Nanobody designs against a Clostridiaceae putative Se/S carrier protein-like domain-containing protein

Target sequence: MDFYLLVFKNTTDALVGEEDLKKHEIPHAVYPTPPQIIGSCGISMRFTETELPKVEERLEDGLMYKALYKLSKISIMKIKENEAS

Starting nanobody (VHH), numbered sequentially rather than by an antibody scheme: QVQLVESGGGLVQPGGSLRLSCAASGFASQGLDILAMGWFRQAPGQGLEAVAAIHIGYDSTYYADSVKGRFTISRDNSKNTLYLQMNSLRAEDTAVYYCAAFAEDEDDPGNGLDYWGQGTLVTVSS

Computed backbone of the complex, before any changes:
């Protein structure tokens, strides 16, 4: 199964983002940002497709992020970018 | 049981070198596939910072800008020990350094898990 990464511009946003996911009881894990994703901090949040609708709700409610990616064993695909960044 | 044990920290003068080691055990016996391993650090009163990481599936490495050219992350052939070679150390490198492994359950792929060591202190001081 593929997984998703929520990627942040800086460490402050990443730590705030993790706390927000915890507060809303959205299952996630810390994951190191792949170096192919430039302009981001080294800390991302990993989650599965099951959590995607809830995560997207958090993004719509104003959680600061840089981009959302879908990862597989061989590919890194951007699926959403924060237009406010 | 899953375990990450850091070693190699200590007191060193500016310009010096240290090599951190992280022994990982229990992942295969718990049915866990390691996707990435990395070093993170936290200085007193600061937030957690990613220092360096190896992404196994993409055969790529990450380094924070503050350590590029000075630090080298590597993993041995057994793939169960992670290293961080720290050269040209500076006072601002003083922190507790944590080894982390980022895995998924073989029986529930995509459901990620992060595991952390207890940390090893690196102090860079005259």

All structures and effects on binding were predicted by a computer model, not measured.

1. The first design made the change H55Y in the binder's CDR2. H55 had rested against target P32, P34 and P35 and hydrogen-bonded to the backbone of target T33. The calculation strongly disfavored the design relative to its parent, the starting nanobody. No reliable pose emerged, possibly because tyrosine was too long for the space beside these prolines.

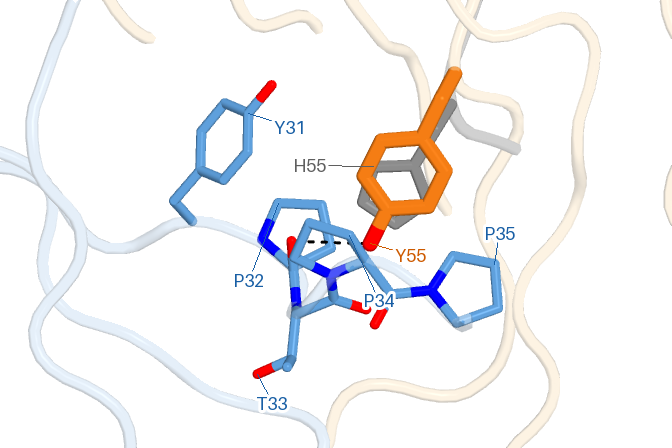
H55Y beside target Y31 to P35, with the old side chain gray, the new one orange and target residues blue. Throughout, dashed lines are the polar contacts of just the one model drawn; only those that persist from model to model count as bonds in the text.

2. D59G removed a CDR2 side chain that had made no consistent contact with the target. The design ranked far below the parent and could not be placed with confidence. Direct contacts did not explain this, though glycine may have loosened the loop.

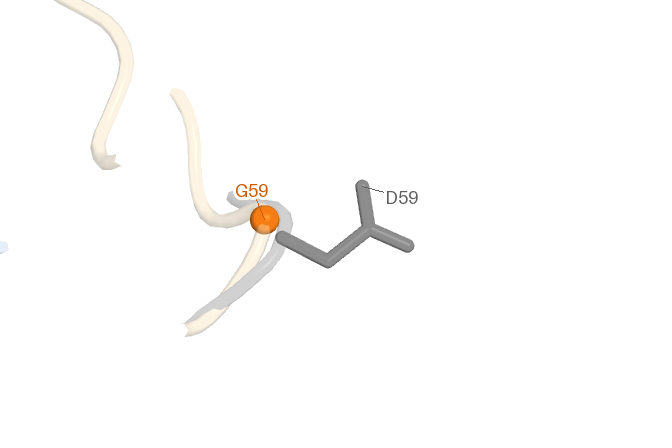
D59G laid onto the parent's pose, with no target residue near enough to draw.

3. H55Y was paired with G57D, also in CDR2. The histidine had lain along target P32 to P35, while the glycine had only grazed target K73. The pair underperformed the parent in silico, and its pose was uncertain. The drop was smaller than with H55Y alone, suggesting that the aspartate offset some of the cost.

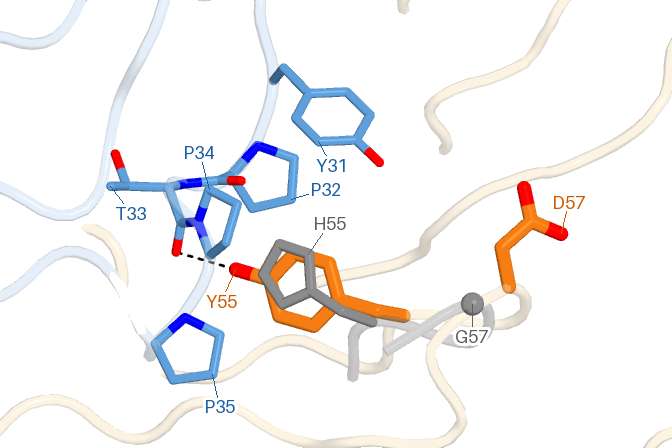
H55Y and G57D, shown with target Y31 to P35.

4. L35E in CDR1 was combined with H55L. L35 had lightly touched target F3, Y31 and R46, and H55 had met the target's prolines. Together the changes were predicted to be severely damaging, leaving no dependable pose. Either a charge beside aromatic residues or the loss of the histidine ring could have been responsible.

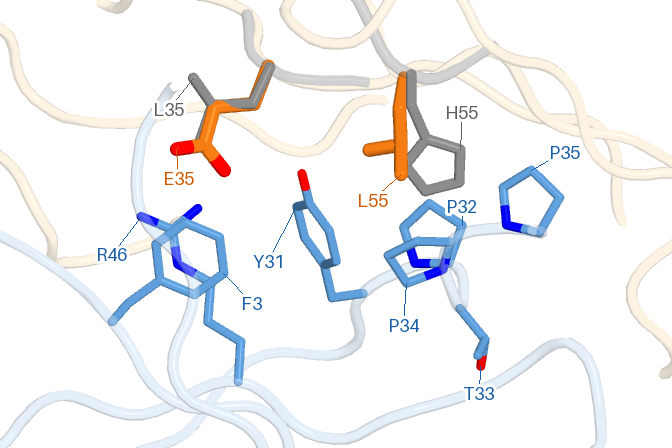
L35E and H55L on the parent's pose, with target F3, Y31 to P35 and R46.

5. L35Y alone replaced the leucine that had brushed target F3, Y31 and R46. It ranked much lower than the parent. The model found no convincing arrangement of the complex, perhaps because this spot had little room for a rigid aromatic ring.

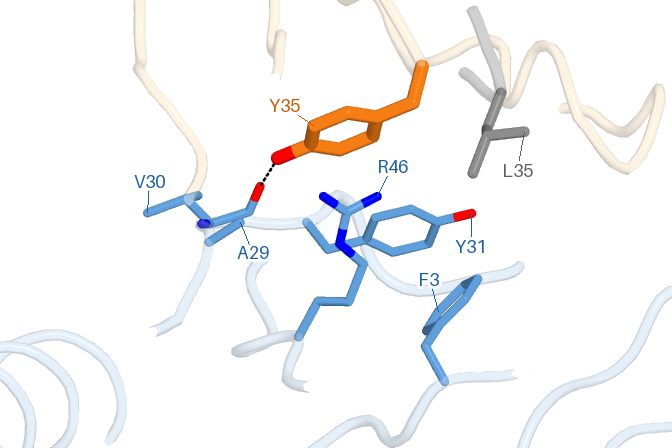
L35Y among target F3, A29, V30, Y31 and R46.

6. This design carried A36G in CDR1 and Y58W in CDR2. A36 had just reached target Y31 and P32, while Y58 had packed against target L71 and I76 and hydrogen-bonded to the backbone of target S72. The combination was heavily disfavored by the calculation. Its pose was unresolved, and the bulkier ring, a more flexible CDR1 or both may have been the cause.

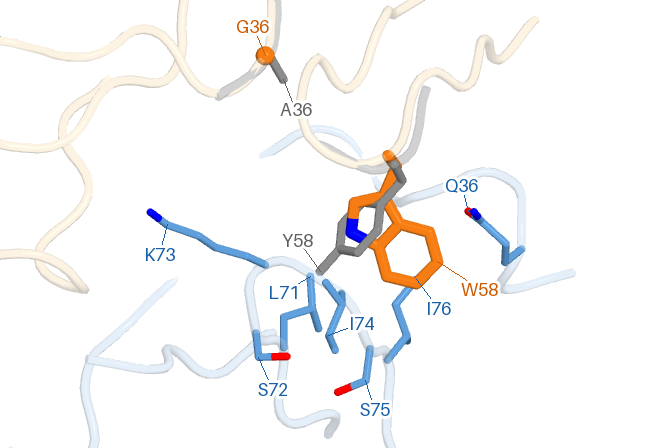
A36G and Y58W on the parent's pose, with target Q36 and L71 to I76.

7. Y58I was made together with D114M in CDR3. The tyrosine had contacted target L71, S72 and I76, and the aspartate had skimmed target A29 and V30. In silico, the design fell far short of the parent and gave no trustworthy pose. Isoleucine lacked tyrosine's reach and hydroxyl, a plausible cost that could not be separated from that of D114M.

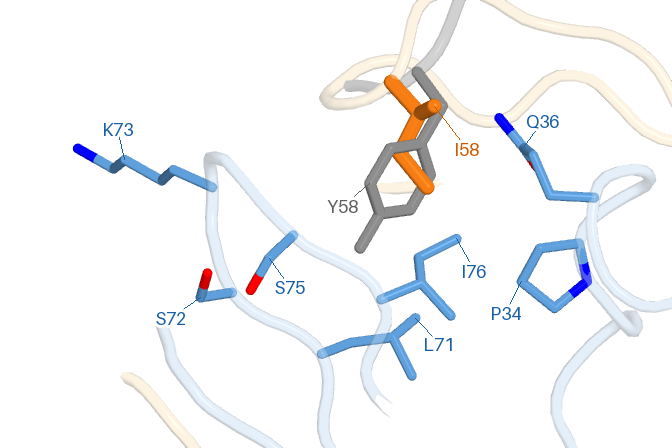
Y58I with nearby target residues, including P34, Q36, L71 and I76.

8. G110E and D114W both enlarged CDR3 residues. G110 had made glancing contact with target M1, D2, F3, R46 and T48, and D114 with target A29 and V30. The design ranked far lower, with no settled position on the target. Either larger side chain might have crowded the loop's approach.

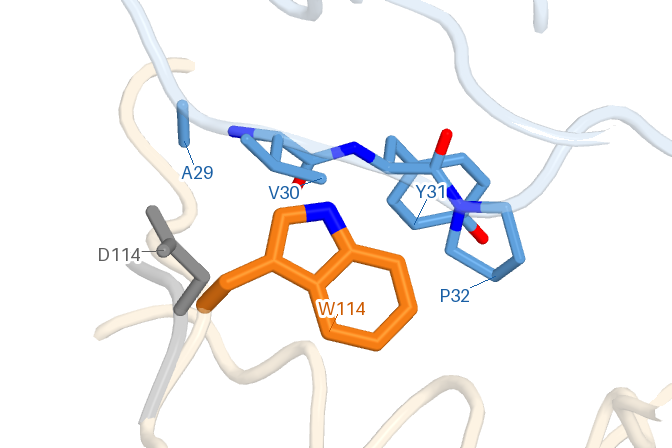
D114W laid onto the parent's pose beside target A29 to P32.

9. H55F put phenylalanine in place of the histidine that had packed on the target's prolines and bonded to its T33 backbone. The change was predicted to be tolerated, ranking about level with the parent, but was not kept. F55 lay along target Y31 to P35, the backbone of binder A103 gained a hydrogen bond to target R46, and binder S60 left target P35. A flat ring thus seemed more important than histidine's hydrogen bond, and tyrosine's extra hydroxyl became the likely problem in H55Y.

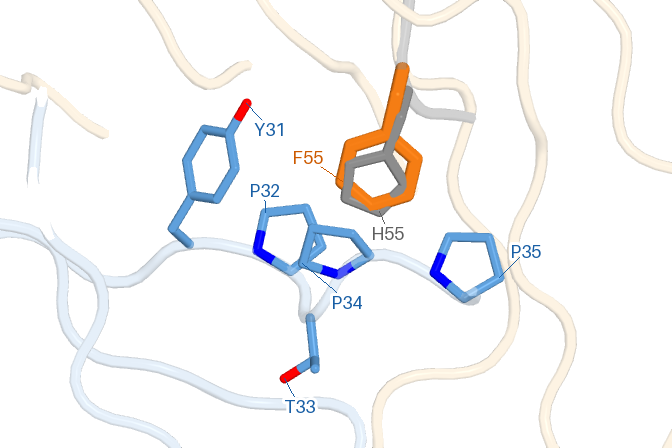
H55F alongside target Y31 to P35.

10. Y58H shortened the aromatic residue that had reached target L71, S72 and I76. The calculation disfavored it by a wide margin and produced no reliable complex. This single change suggested that a smaller, more polar ring could not stand in for tyrosine.

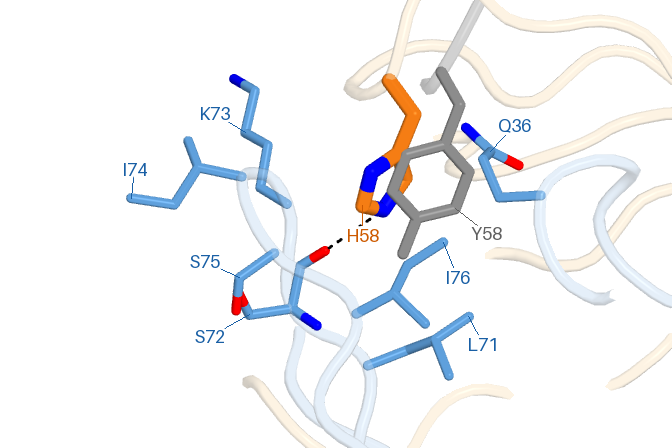
Y58H with target Q36 and L71 to I76.

11. S60N in CDR2 accompanied N111G in CDR3. S60 had sat against target P35, and N111 had marginally contacted target R46 and T48. The pair greatly underperformed in silico. Without a credible pose, crowding at the proline and added flexibility in CDR3 remained only possible explanations.

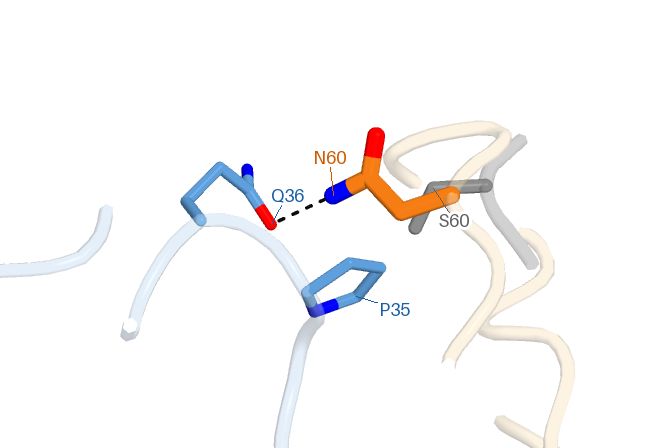
S60N near target P35 and Q36.

12. A36I in CDR1 and L113V in CDR3 introduced two beta-branched residues. A36 had grazed target Y31 and P32, and L113 had grazed target A29. The predicted damage was large, and the binder's placement was uncertain. Isoleucine may have overfilled the space at position 36, although valine could also have disturbed CDR3.

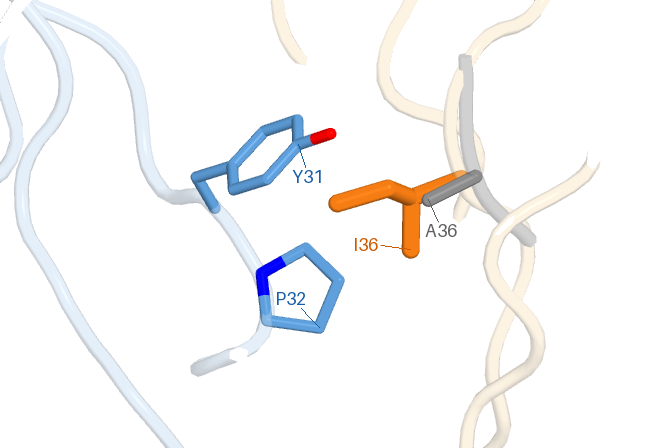
A36I on the parent's pose, next to target Y31 and P32.

13. T61N altered a CDR2 residue that had scarcely touched target P35. The design ranked far higher than the starting nanobody and became the new parent. N61 was just as peripheral, but its neighbors shifted. Binder H55 gained contact with target Y31, and binder Y58 moved onto target P35 and Q36, giving up its packing on I76 and its bond to S72. Binder S60 lost contact with target P35. Asparagine probably acted indirectly, through the conformation of CDR2.

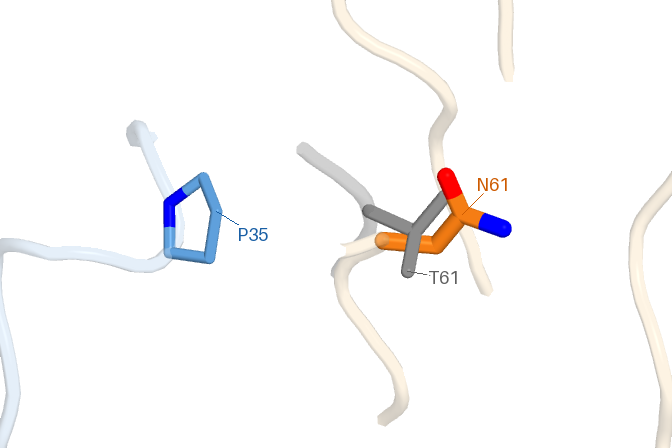
T61N beside target P35.

14. H55V was made in the new parent, where H55 had packed against target Y31, P32 and P35 and hydrogen-bonded to the P32 backbone. It was strongly disfavored by the calculation, and no clear pose remained. A short, branched side chain presumably could not cover the prolines as histidine or phenylalanine had.

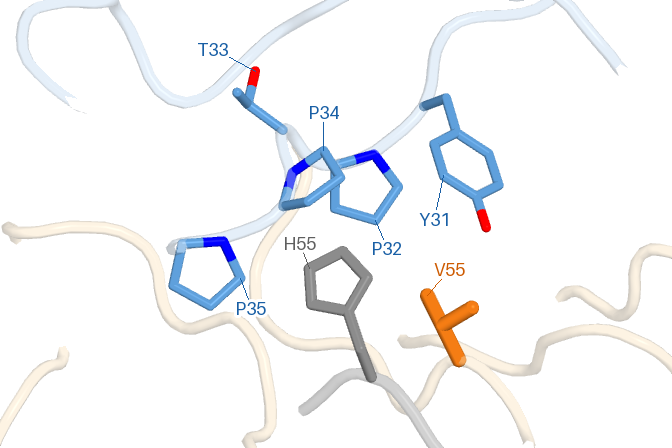
H55V with target Y31 to P35.

15. Y58F removed the hydroxyl from the tyrosine that now rested on target P35 and Q36. The design ranked below the parent. F58 kept both partners, so the contacts did not account for the decline, though the comparison implied some role for the hydroxyl.

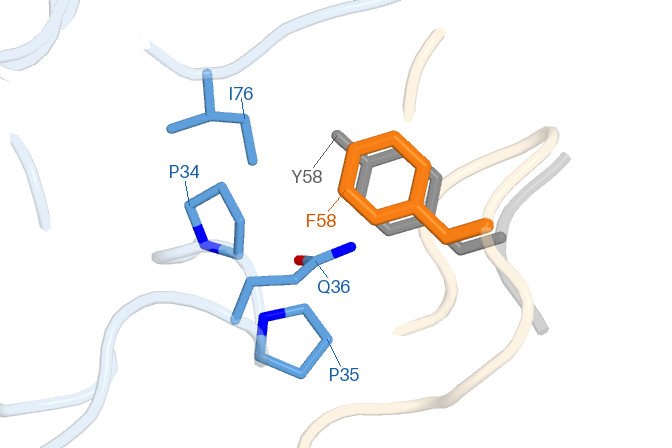
Y58F near target P34, P35, Q36 and I76.

16. Y62S trimmed a CDR2 tyrosine that had lain against target G42. The calculation was essentially indifferent, and the parent was retained. S62 contacted target P35 and C41, while binder A36, A50 and Y58 picked up target Y31, C41 and L71, respectively. Binder H55 lost its contact with target Y31 and its bond to P32, and binder Y58 left target P35. These gains and losses may have balanced out.

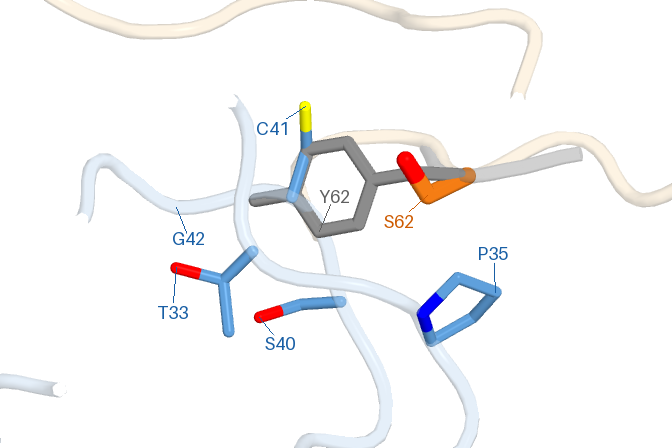
Y62S with target T33, P35 and S40 to G42.

17. H55F was combined with N61I. H55 had engaged target Y31, P32 and P35, whereas N61 had only brushed P35. The design underperformed the parent in silico. F55 spanned target Y31 to P35, and I61 stayed peripheral. Binder Y58 left target P35 for I76 and bonded to the target backbone at S72 and S75, while binder L35 and A36 lost their packing on target Y31 and P32. Since H55F had been neutral earlier, losing asparagine was the likelier cause, although that test had used a different parent.

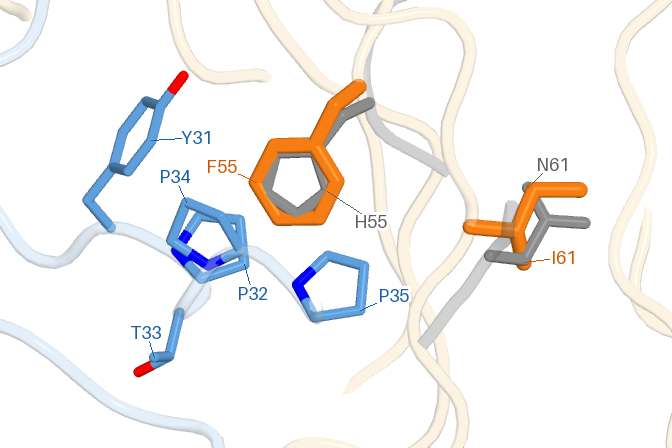
H55F and N61I, shown with target Y31 to P35.

18. G57D in CDR2 and E106L in CDR3 replaced two residues with no persistent target contact in the parent. The design outperformed that parent in silico, and both changes were carried forward. Neither new residue made steady contact either. Binder Y58 gained packing on target P34 and binder Y62 a hydrogen bond to the target C41 backbone, while binder L48 lost target I43. The benefit probably came through loop shape and could not be assigned to either change alone.

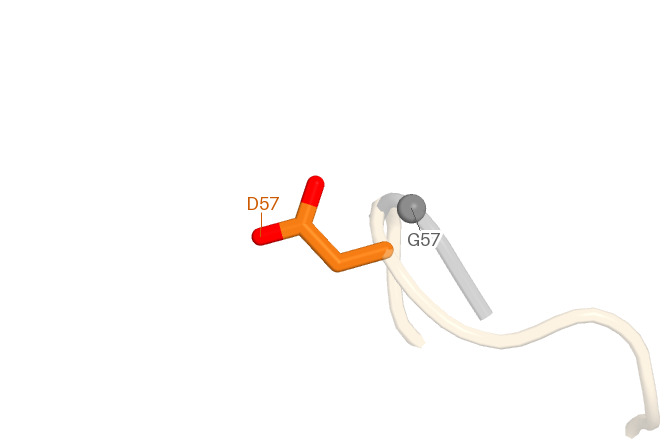
G57D, with no target residue close enough to appear.

19. G112T added a side chain at a CDR3 position that had lightly touched target A29 and R46. The change was predicted to be highly damaging and was dropped. T112 packed against and hydrogen-bonded to target R46, and binder Y58 regained its bond to the target S72 backbone. However, binder L35 and H55 both lost target Y31, and Y58 lost target P34. The added side chain may have displaced the binder from more valuable packing.

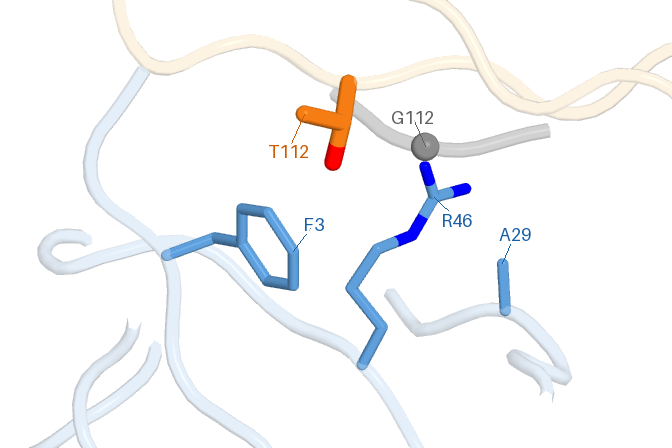
G112T among target F3, A29 and R46.

Design 18 was the best overall. It carried G57D, T61N and E106L, ranked far above the starting nanobody and had a confidently predicted interface.

Final sequence: QVQLVESGGGLVQPGGSLRLSCAASGFASQGLDILAMGWFRQAPGQGLEAVAAIHIDYDSNYYADSVKGRFTISRDNSKNTLYLQMNSLRAEDTAVYYCAAFAEDLDDPGNGLDYWGQGTLVTVSS

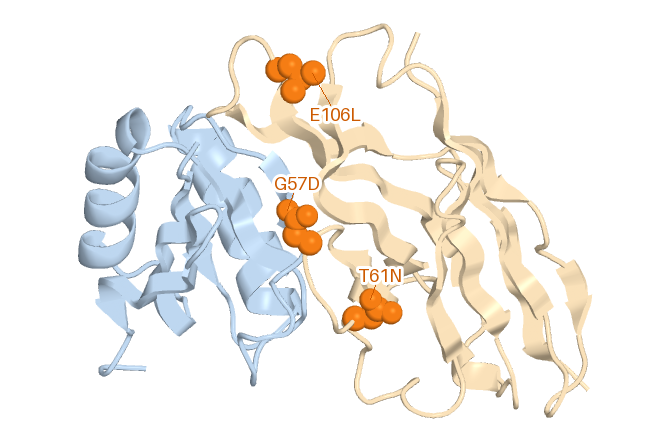
The final complex, with the target pale blue, the binder pale orange and the side chains changed from the start as orange spheres.

The predictions favored a binder that covered the largely nonpolar target stretch from V30 to P35 with rings and compact hydrophobic side chains. Binder H55, Y58, F102 and W116 supplied the rings, with L35, A36 and A53 packed alongside. Nearby, binder F40, A50 and Y62 met target C41 to I43. Polar contacts completed the modelled site: binder E104 formed a salt bridge with target R46, the backbone of binder P109 bonded to the same arginine, and binder D114 bonded to the target V30 backbone. Several of these residues were never varied, so their roles rested on the modelled structure alone.

Among the binder positions tested, the calculation preferred histidine or phenylalanine at 55, tyrosine at 58 and asparagine at 61, with D57 and L106 advantageous as a pair. Position 62 accepted serine as well as tyrosine. The predictions argued against tyrosine or valine at 55, histidine or phenylalanine at 58, tyrosine at 35, glycine at 59 and threonine at 112. Changes at 36, 60, 110, 111, 113 and 114 were disfavored too, but were tested only in pairs. Overall, the favored designs kept the rings on the target's proline-rich segment and changed loop residues that had little direct contact with it.